# Reshaping a minibinder against a phage DUF4183 protein

Our target is a DUF4183 domain-containing protein from an uncultured Caudovirales phage.

Target sequence: MAVFLSPFGGAGWQFFNNDGTVLWGGKIYTYAAGTNTPQATYTTSAGSIAHTNPIILNSAGRVSTGEIWLLSTSAYKFVLNTSADVLIATYDNVWGIGAAGGSEAITPIIYNATGTGSQTTFGLGSTPTNENLTNIYINGVYQQKNTYLLSGANLVFSTAPPVTSLIEVSFT

Starting binder: SEAEVARLRRQIAIVAAIYRGKLSQLRKYLERTGGDPEVLADIKAQIRRIIRDLQILRRQLREAERELARQ

Computed backbone of the complex, before any changes:
């Protein structure tokens, strides 16, 4: 049975309580979408070993095996609770994310930098293949494509990112 | 098909909602801790995964929209 990586809690997520503390012992209940019928999730892309249900978060607020894999043909409902079973969030109708039907599977490159308040040109280390597939965030805020240019391997902002700002670029 | 386009749009909306929830948790963590470098690196990795998921879904949506336009 094919499994796809979950967009909720997928790989390397650290979970927090609503107050920002680490969600030690937190619980992720997994159901068939729109129901309270338990539906299995899996620890790896092999889809051979099921997680417990609920999945219990370790002392770091993480899934111990690091990943949550979903049956590729099924939608899930996730219920995230504290260790005391106080509800934090519910996400219904969630599907695993698989590679597109084989023809355009592209692994994006992630570039990180810190704004200086004056620097407008940042070297990405390789040339983006398509400007329309480039996503740029400054302090988590999406940057509209008309606020920057891509010139070879260089990202050029119209306005220098603020000093200490966190720049993240996803490109192919 | 129209059904496939609608499904993908719903999926993107759901993933975006998950992402917004994660950003809220990250904001509260940063307010509490000031951004421990090790934890911040993990948070950045988590954001990268979400961005990848959205890019995959947006590509699938564009493909589905192109197929619909051909009909």
């Amino acid at each position: 049975m094919a499994v796809f990586l979950s967009p909720f809690g997928g790989a390397g997520w650290q979970f927090f309580n609503n107050d920002g503390t680490v969600l030690w012992g937190g619980k992720i209940y997994t159901y068939a979408a729109g129901t309270n019928t338990p539906q299995a999730t899996y620890t790896t892309s092999a889809g051979s070993i099921a997680h417990t249900n609920p999945i219990i978060l370790n002392s770091a607020g993480r899934v111990s095996t690091g990943e949550i894999w979903l049956l590729s043909t099924s939608a899930y409902k996730f219920v995230l609770n504290t260790s005391a079973d106080v509800l934090i969030a519910t996400y219904d109708n969630v599907w695993g994310i698989g590679a597109a039907g084989g023809s355009e599977a592209i692994t994006p490159i992630i570039y990180n930098a810190t704004g200086t308040g004056s620097q407008t040109t940042f070297g990405l280390g390789s040339t983006p293949t398509n400007e329309n597939l480039t996503n740029i965030y400054i302090n988590g805020v999406y940057q509209q494509k008309n606020t920057y240019l891509l010139s070879g391997a260089n990202l050029v902002f119209s306005t220098a990112p603020p000093v200490t700002s966190l720049i993240e670029v996803s490109f192919t | 098909s129209e059904a496939e386009v609608a499904r993908l749009r719903r999926q993107i909306a759901i993933v975006a909602a998950i992402y917004r929830g994660k950003l809220s948790q990250l904001r509260k963590y940063l307010e509490r801790t000031g951004g421990d470098p090790e934890v911040l690196a993990d948070i950045k990795a988590q954001i990268r995964r979400i961005i990848r998921d959205l890019q995959i879904l947006r590509r699938q949506l564009r493909e589905a929209e192109r197929e619909l336009a051909r009909q």

Plausible as they may seem, all the structures and binding effects here are computed, not measured.

## Trial 1: K22->R

We begin in the binder's first helix with K22->R, which is predicted to bind worse. Lysine lies against target W13 and hydrogen-bonds to the backbone of target Q14. Arginine does both and also reaches target F16, but binder Q55 loses a hydrogen bond to target S170. The local contacts don't explain the decline. The starting design remains our reference, the best so far.

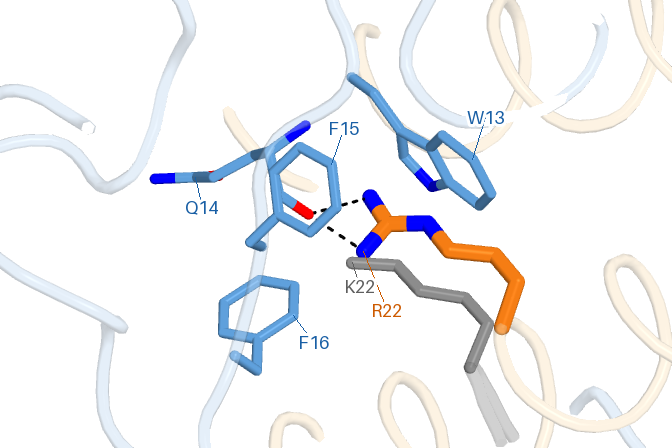
K22->R near target W13, Q14 and F16, with the old side chain gray, the new one orange and target residues blue. Only one of the repeated predictions is pictured each time, with dashes for its possible hydrogen bonds; a bond that most other predictions lack is treated as absent in the text.

## Trial 2: Q60->Y

In the second helix, Q60->Y is predicted to be harmful. Glutamine only grazes target G98, whereas tyrosine bonds to that residue's backbone and rests against target G102. However, the binder shifts, and its Q55 bond is again lost. Perhaps fitting the ring costs more than it returns.

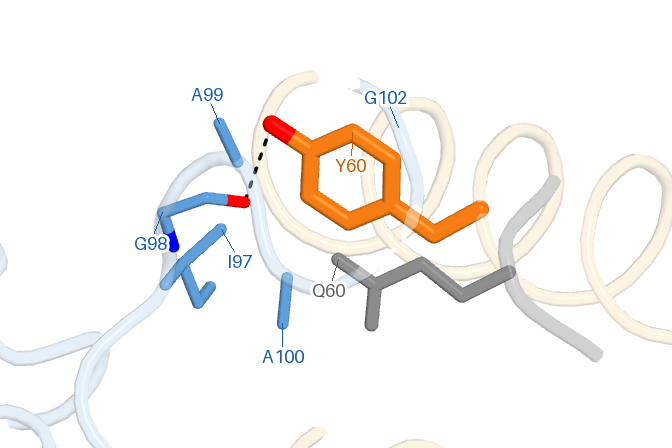
Q60->Y beside target I97, G98 and G102.

## Trial 3: I14->M, L26->M and R32->Q

Together, the first-helix substitutions I14->M, L26->M and R32->Q are predicted to bind worse. Binder residue 14 keeps target V94 but trades N93 for Y91 and D92. Residue 26 loses its light touch on target F16, and residue 32 moves from target T21 to D19. The pose changes too, and we can't single out a culprit.

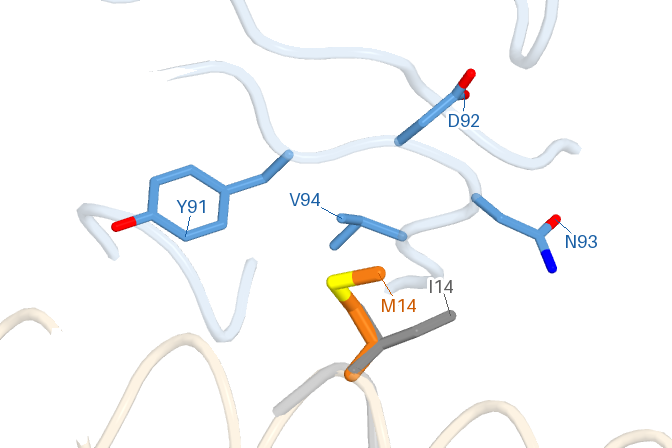
I14->M beside target Y91, D92, N93 and V94.

## Trial 4: Q25->L, A45->R and R52->N

With Q25->L, A45->R and R52->N, the design is predicted to bind better. In the first helix, leucine gives up glutamine's hydrogen bond to the backbone of target F16 and lies against both F16 and N18, a reasonable place for a nonpolar side chain. Binder positions 45 and 52, in the second helix, make no lasting contact before or after. Meanwhile, binder Y19 engages target P7 and W13. The credit belongs to the set, and all three enter the reference.

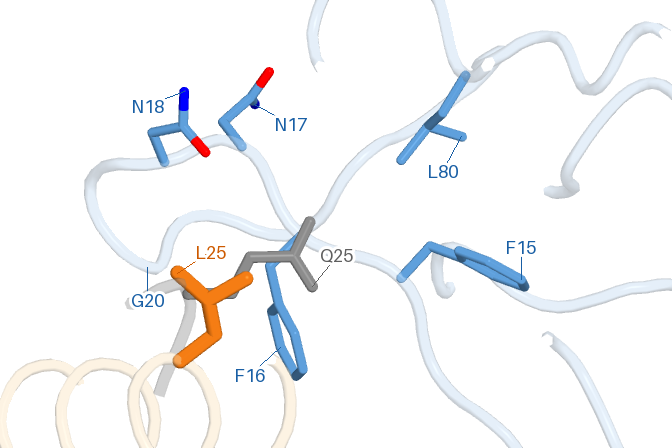
Q25->L beside target F16, N17 and N18.

## Trial 5: K22->Q

Back at binder position 22, K22->Q is predicted to be helpful. Glutamine preserves the contact with target W13 and the backbone bond to target Q14, while the binder moves and sheds some second-helix contacts. Nothing gained explains the result. Given what arginine did, I would infer that this site prefers a shorter, neutral hydrogen-bond partner. We carry Q22 forward.

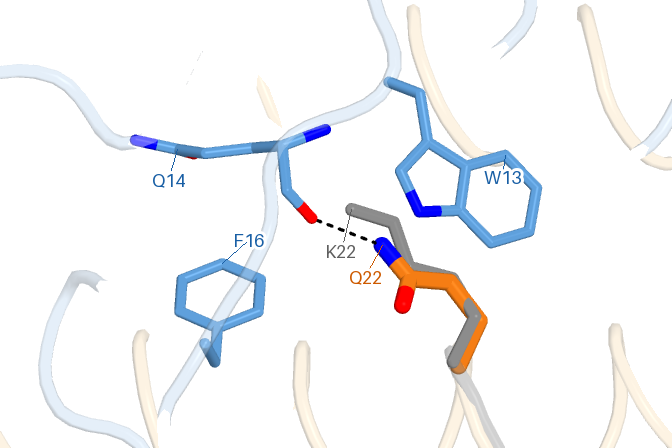
K22->Q near target W13, Q14 and F16, with the old binder overlaid on the new pose.

## Trial 6: Y29->R

Further along the first helix, Y29->R is predicted to bind far worse. Tyrosine covers target Q14, F16 and V22. Arginine keeps F16 and hydrogen-bonds to Q14, but leaves V22, and in the altered pose binder Q46 loses its own bond to the Q14 side chain. A flexible, charged chain seems a poor replacement for a ring on this partly nonpolar patch.

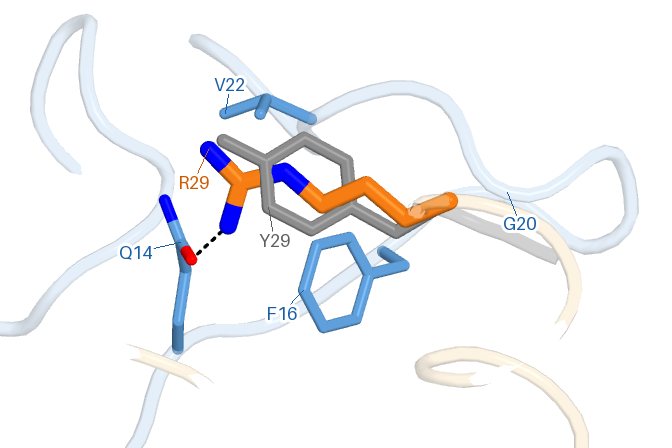
Y29->R among target Q14, F16 and V22.

## Trial 7: I18->F

I18->F is predicted to be very harmful. This first-helix isoleucine nestles against target W13 and Y91, and phenylalanine adds target P7 and F8. But the binder is displaced, and its Q22 and Y29 lose contacts with target Q14. The ring is probably too bulky, however well it matches its aromatic neighbours chemically.

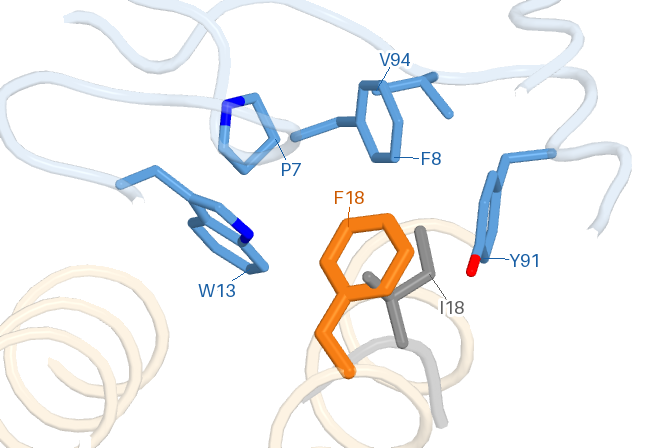
I18->F among target P7, F8, W13 and Y91.

## Trial 8: Q11->M

Early in the same helix, Q11->M is predicted to bind much worse. Glutamine lies against target W95 and hydrogen-bonds to its backbone. Methionine touches target P7, V94 and W95, but cannot replace that bond, and the pose moves. The polar link appears to be worth more than the added nonpolar contact.

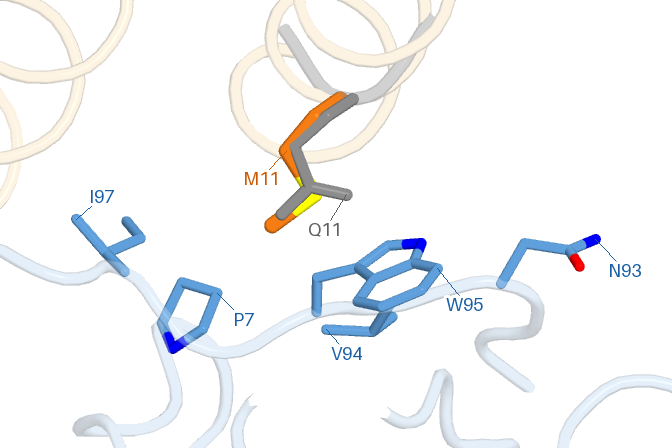
Q11->M near target P7, V94 and W95, with the old binder overlaid on the new pose.

## Trial 9: I18->V, Y29->F and R48->K

Now take I18->V, Y29->F and R48->K. They look conservative, yet the design is predicted to bind far worse. Valine keeps target W13 and Y91 and adds F8, while phenylalanine keeps target F16 and V22 but loses Q14. Binder position 48 has no stable contact either way. As the binder resettles, its Q11 and Q60 lose their bonds to the target backbone. The missing tyrosine hydroxyl may matter, but this trial doesn't isolate it.

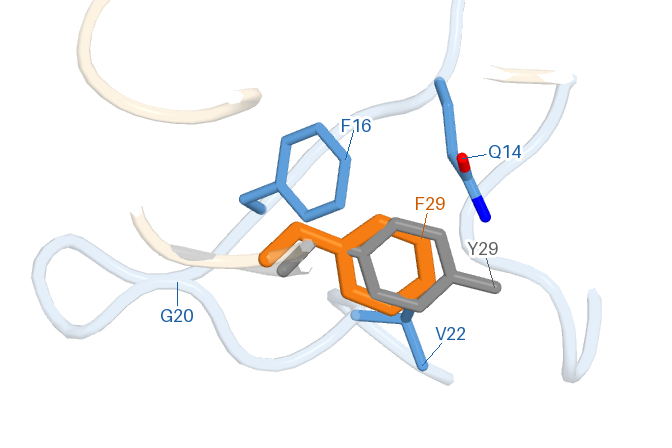
Y29->F near target Q14, F16 and V22, with the old binder overlaid on the new pose.

## Trial 10: Y29->A

Y29->A is predicted to be harmful, though less so than arginine there. Of the tyrosine's three target partners, alanine retains only F16. The pose shifts, and binder Q46 loses both its side-chain and backbone links to target Q14. Removing the ring may leave this patch poorly covered.

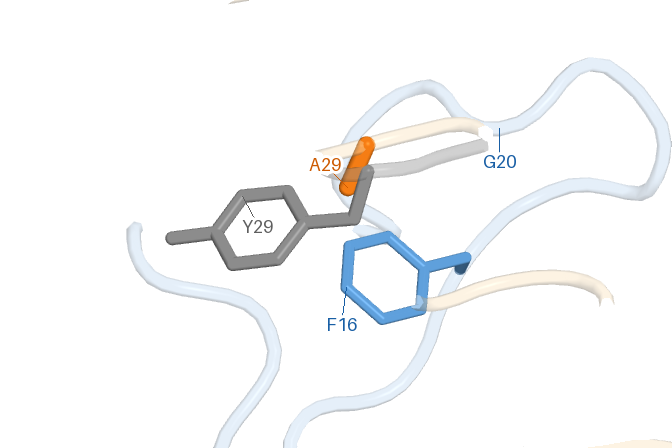
Y29->A near target F16 and G20, with the old binder overlaid on the new pose.

## Trial 11: I56->F

Over in the second helix, I56->F is predicted to bind worse. Isoleucine meets target I97, and phenylalanine extends that contact along the loop through target A100. The binder repositions, however, breaking its hydrogen bonds from Q11 to target W95 and from Q46 to target Q14. Extra bulk here seems to be paid for elsewhere.

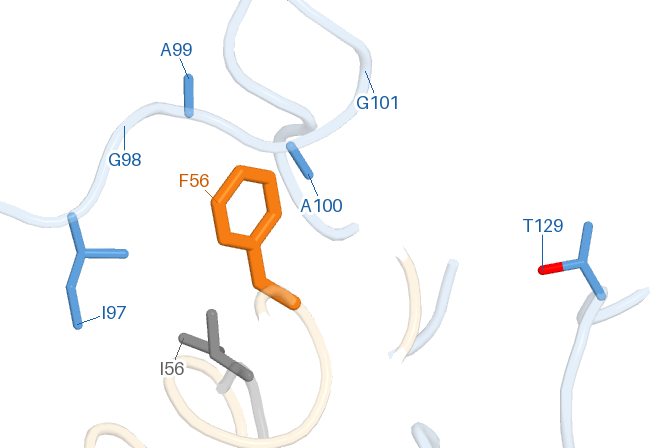
I56->F along target I97, G98, A99 and A100.

## Trial 12: Y29->W

The prediction for Y29->W is much worse binding. Tryptophan keeps target F16 and reaches G20, but abandons Q14 and V22. In the new pose, binder Y19 also lets go of target P7 and W13. So aromatic character alone seems insufficient, and tyrosine's particular fit may be what counts.

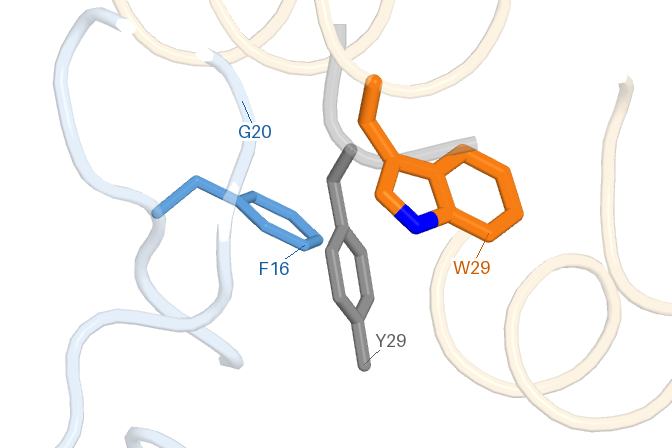
Y29->W near target F16 and G20, with the old binder overlaid on the new pose.

## Trial 13: R10->Y, L25->N and R32->E

Combining R10->Y, L25->N and R32->E in the first helix is predicted to be very harmful. In the reference, binder R10 has no regular partner, L25 lies against target F16 and N18, and R32 against target G20 and T21. The variant has no reliable pose, so its contacts are unknown. Asparagine may suit F16 poorly, or glutamate may repel nearby target D19, but these are guesses.

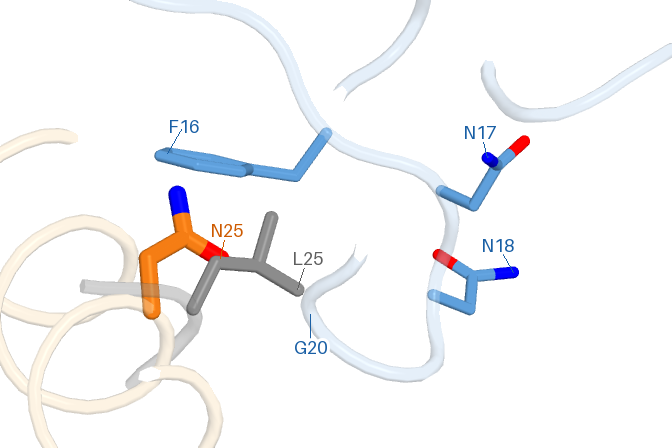
L25->N near target F16 and N18, with the variant overlaid on the earlier design's pose.

## Trial 14: R49->G

R49->G is predicted to bind far worse. This arginine merely brushes target L5 and A11, which hardly explains such a loss, and the variant cannot be placed with confidence. Glycine tends to destabilize helices, so the problem may lie in the binder's second helix itself.

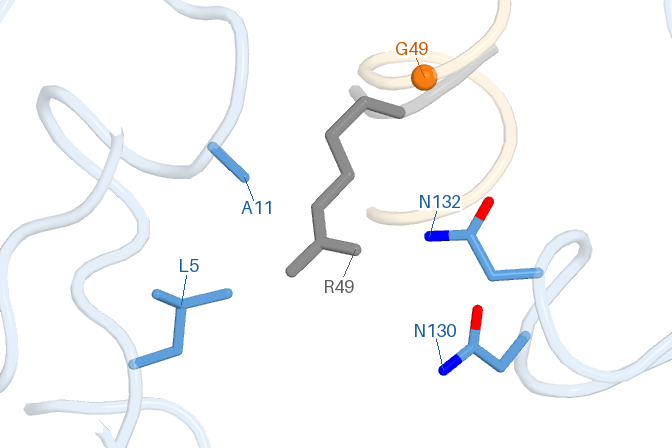
R49->G near target L5 and A11, with the variant overlaid on the earlier design's pose.

## Trial 15: G21->K

In the first helix, G21->K is predicted to bind better. Glycine has no consistent contact, whereas lysine hydrogen-bonds to target N18. Binder Q22 also gains a bond to target W13, and binder R49 engages target K145, although binder Q46 loses its bond to the Q14 side chain. Lysine may both add a link and steady the helix. K21 joins the reference.

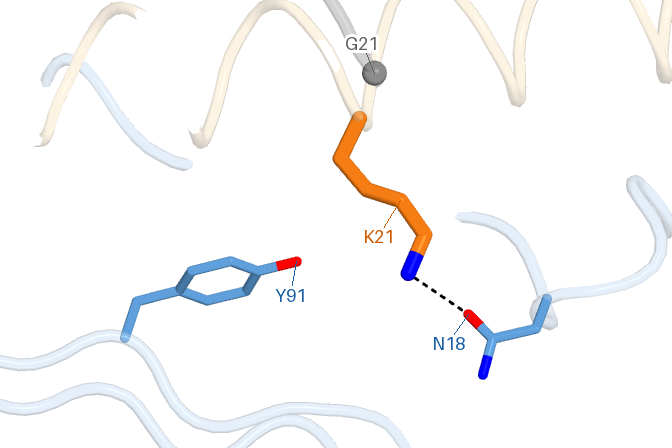
G21->K near target N18 and Y91.

## Trial 16: R32->Q

On its own, R32->Q is predicted to be harmless, with binding about unchanged. Binder R32 now forms a salt bridge and a backbone hydrogen bond with target D19, and touches target G20 and T21. Glutamine keeps only the backbone bond, which suggests the charge is dispensable. The reference retains arginine.

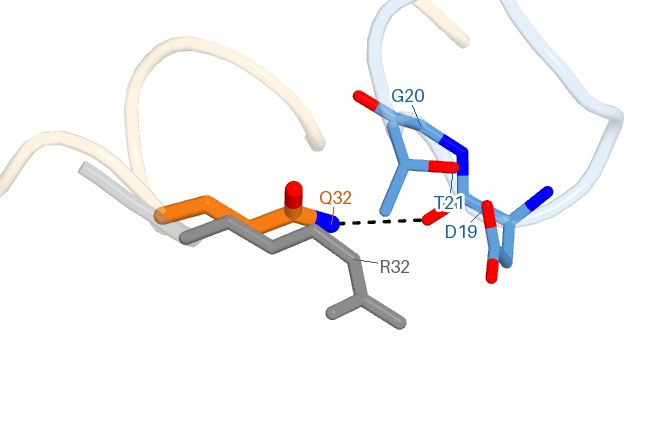
R32->Q beside target D19, G20 and T21.

## Trial 17: R32->T

With R32->T, the binder is predicted to bind much worse. Threonine keeps none of arginine's contacts, the pose shifts, and binder R49 loses its backbone bond to target K145. Compare glutamine: this position probably needs enough length to reach the backbone of target D19. Threonine's branching may also sit poorly in a helix.

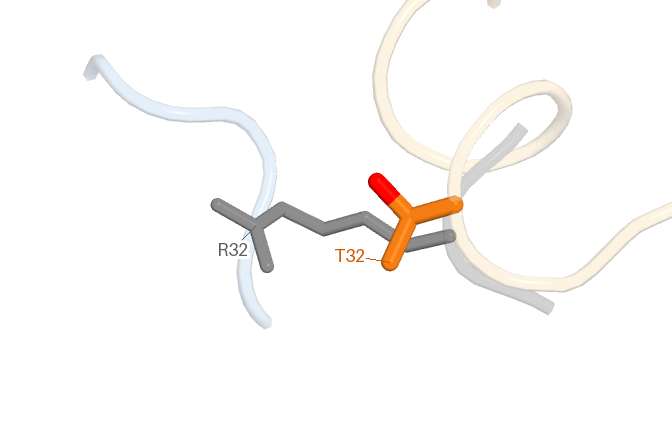
R32->T, with the old binder overlaid on the new pose and no target residue close enough to draw.

## What this target wants from a binder

The best design comes from trial 15 and carries G21->K, K22->Q, Q25->L, A45->R and R52->N. It has a confidently modelled interface and is predicted to bind far better than the start.

Final binder: SEAEVARLRRQIAIVAAIYRKQLSLLRKYLERTGGDPEVLADIKRQIRRIINDLQILRRQLREAERELARQ

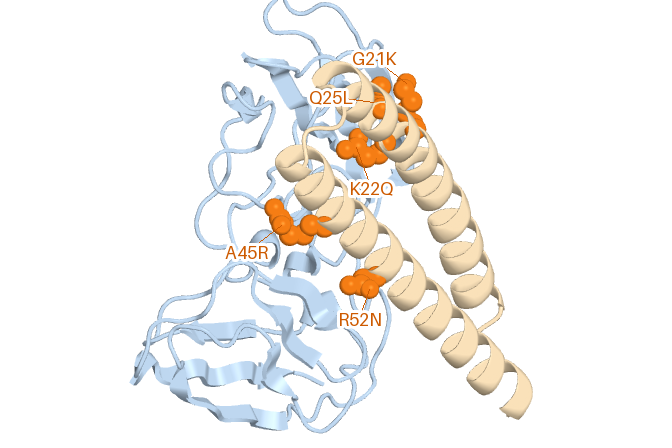
The whole final complex, with the target pale blue, the binder pale orange and side chains that differ from the start as orange spheres.

Along the binder's first helix, the predictions favor closely fitted side chains interspersed with hydrogen bonds to the target backbone. They favor Q11 at target W95, medium-sized I18 against target F8, W13 and Y91, and neutral Q22 at target W13 and Q14. Binder Y29, spanning target Q14, F16 and V22, outperforms every replacement tried. They also favor K21 reaching target N18, and a long hydrogen-bond donor, arginine or glutamine, at binder position 32 for target D19. Binder L25 fits against target F16, though its benefit was never isolated.

In the second helix, the predictions favor keeping binder R49, which reaches the backbone of target K145 and Y148, along with I56 against target I97 and Q60 at target G98. Binder D42, Q46 and N52 add polar links to target R62, Q14 and E131 respectively, but were not tested individually.

What should we avoid? The predictions argue against large rings at binder positions 18, 56 and 60, methionine at 11, arginine at 22, threonine at 32 and glycine at 49. Above all, they favor preserving the existing fit: a side chain that touches more of this target often costs the binder a hydrogen bond somewhere else.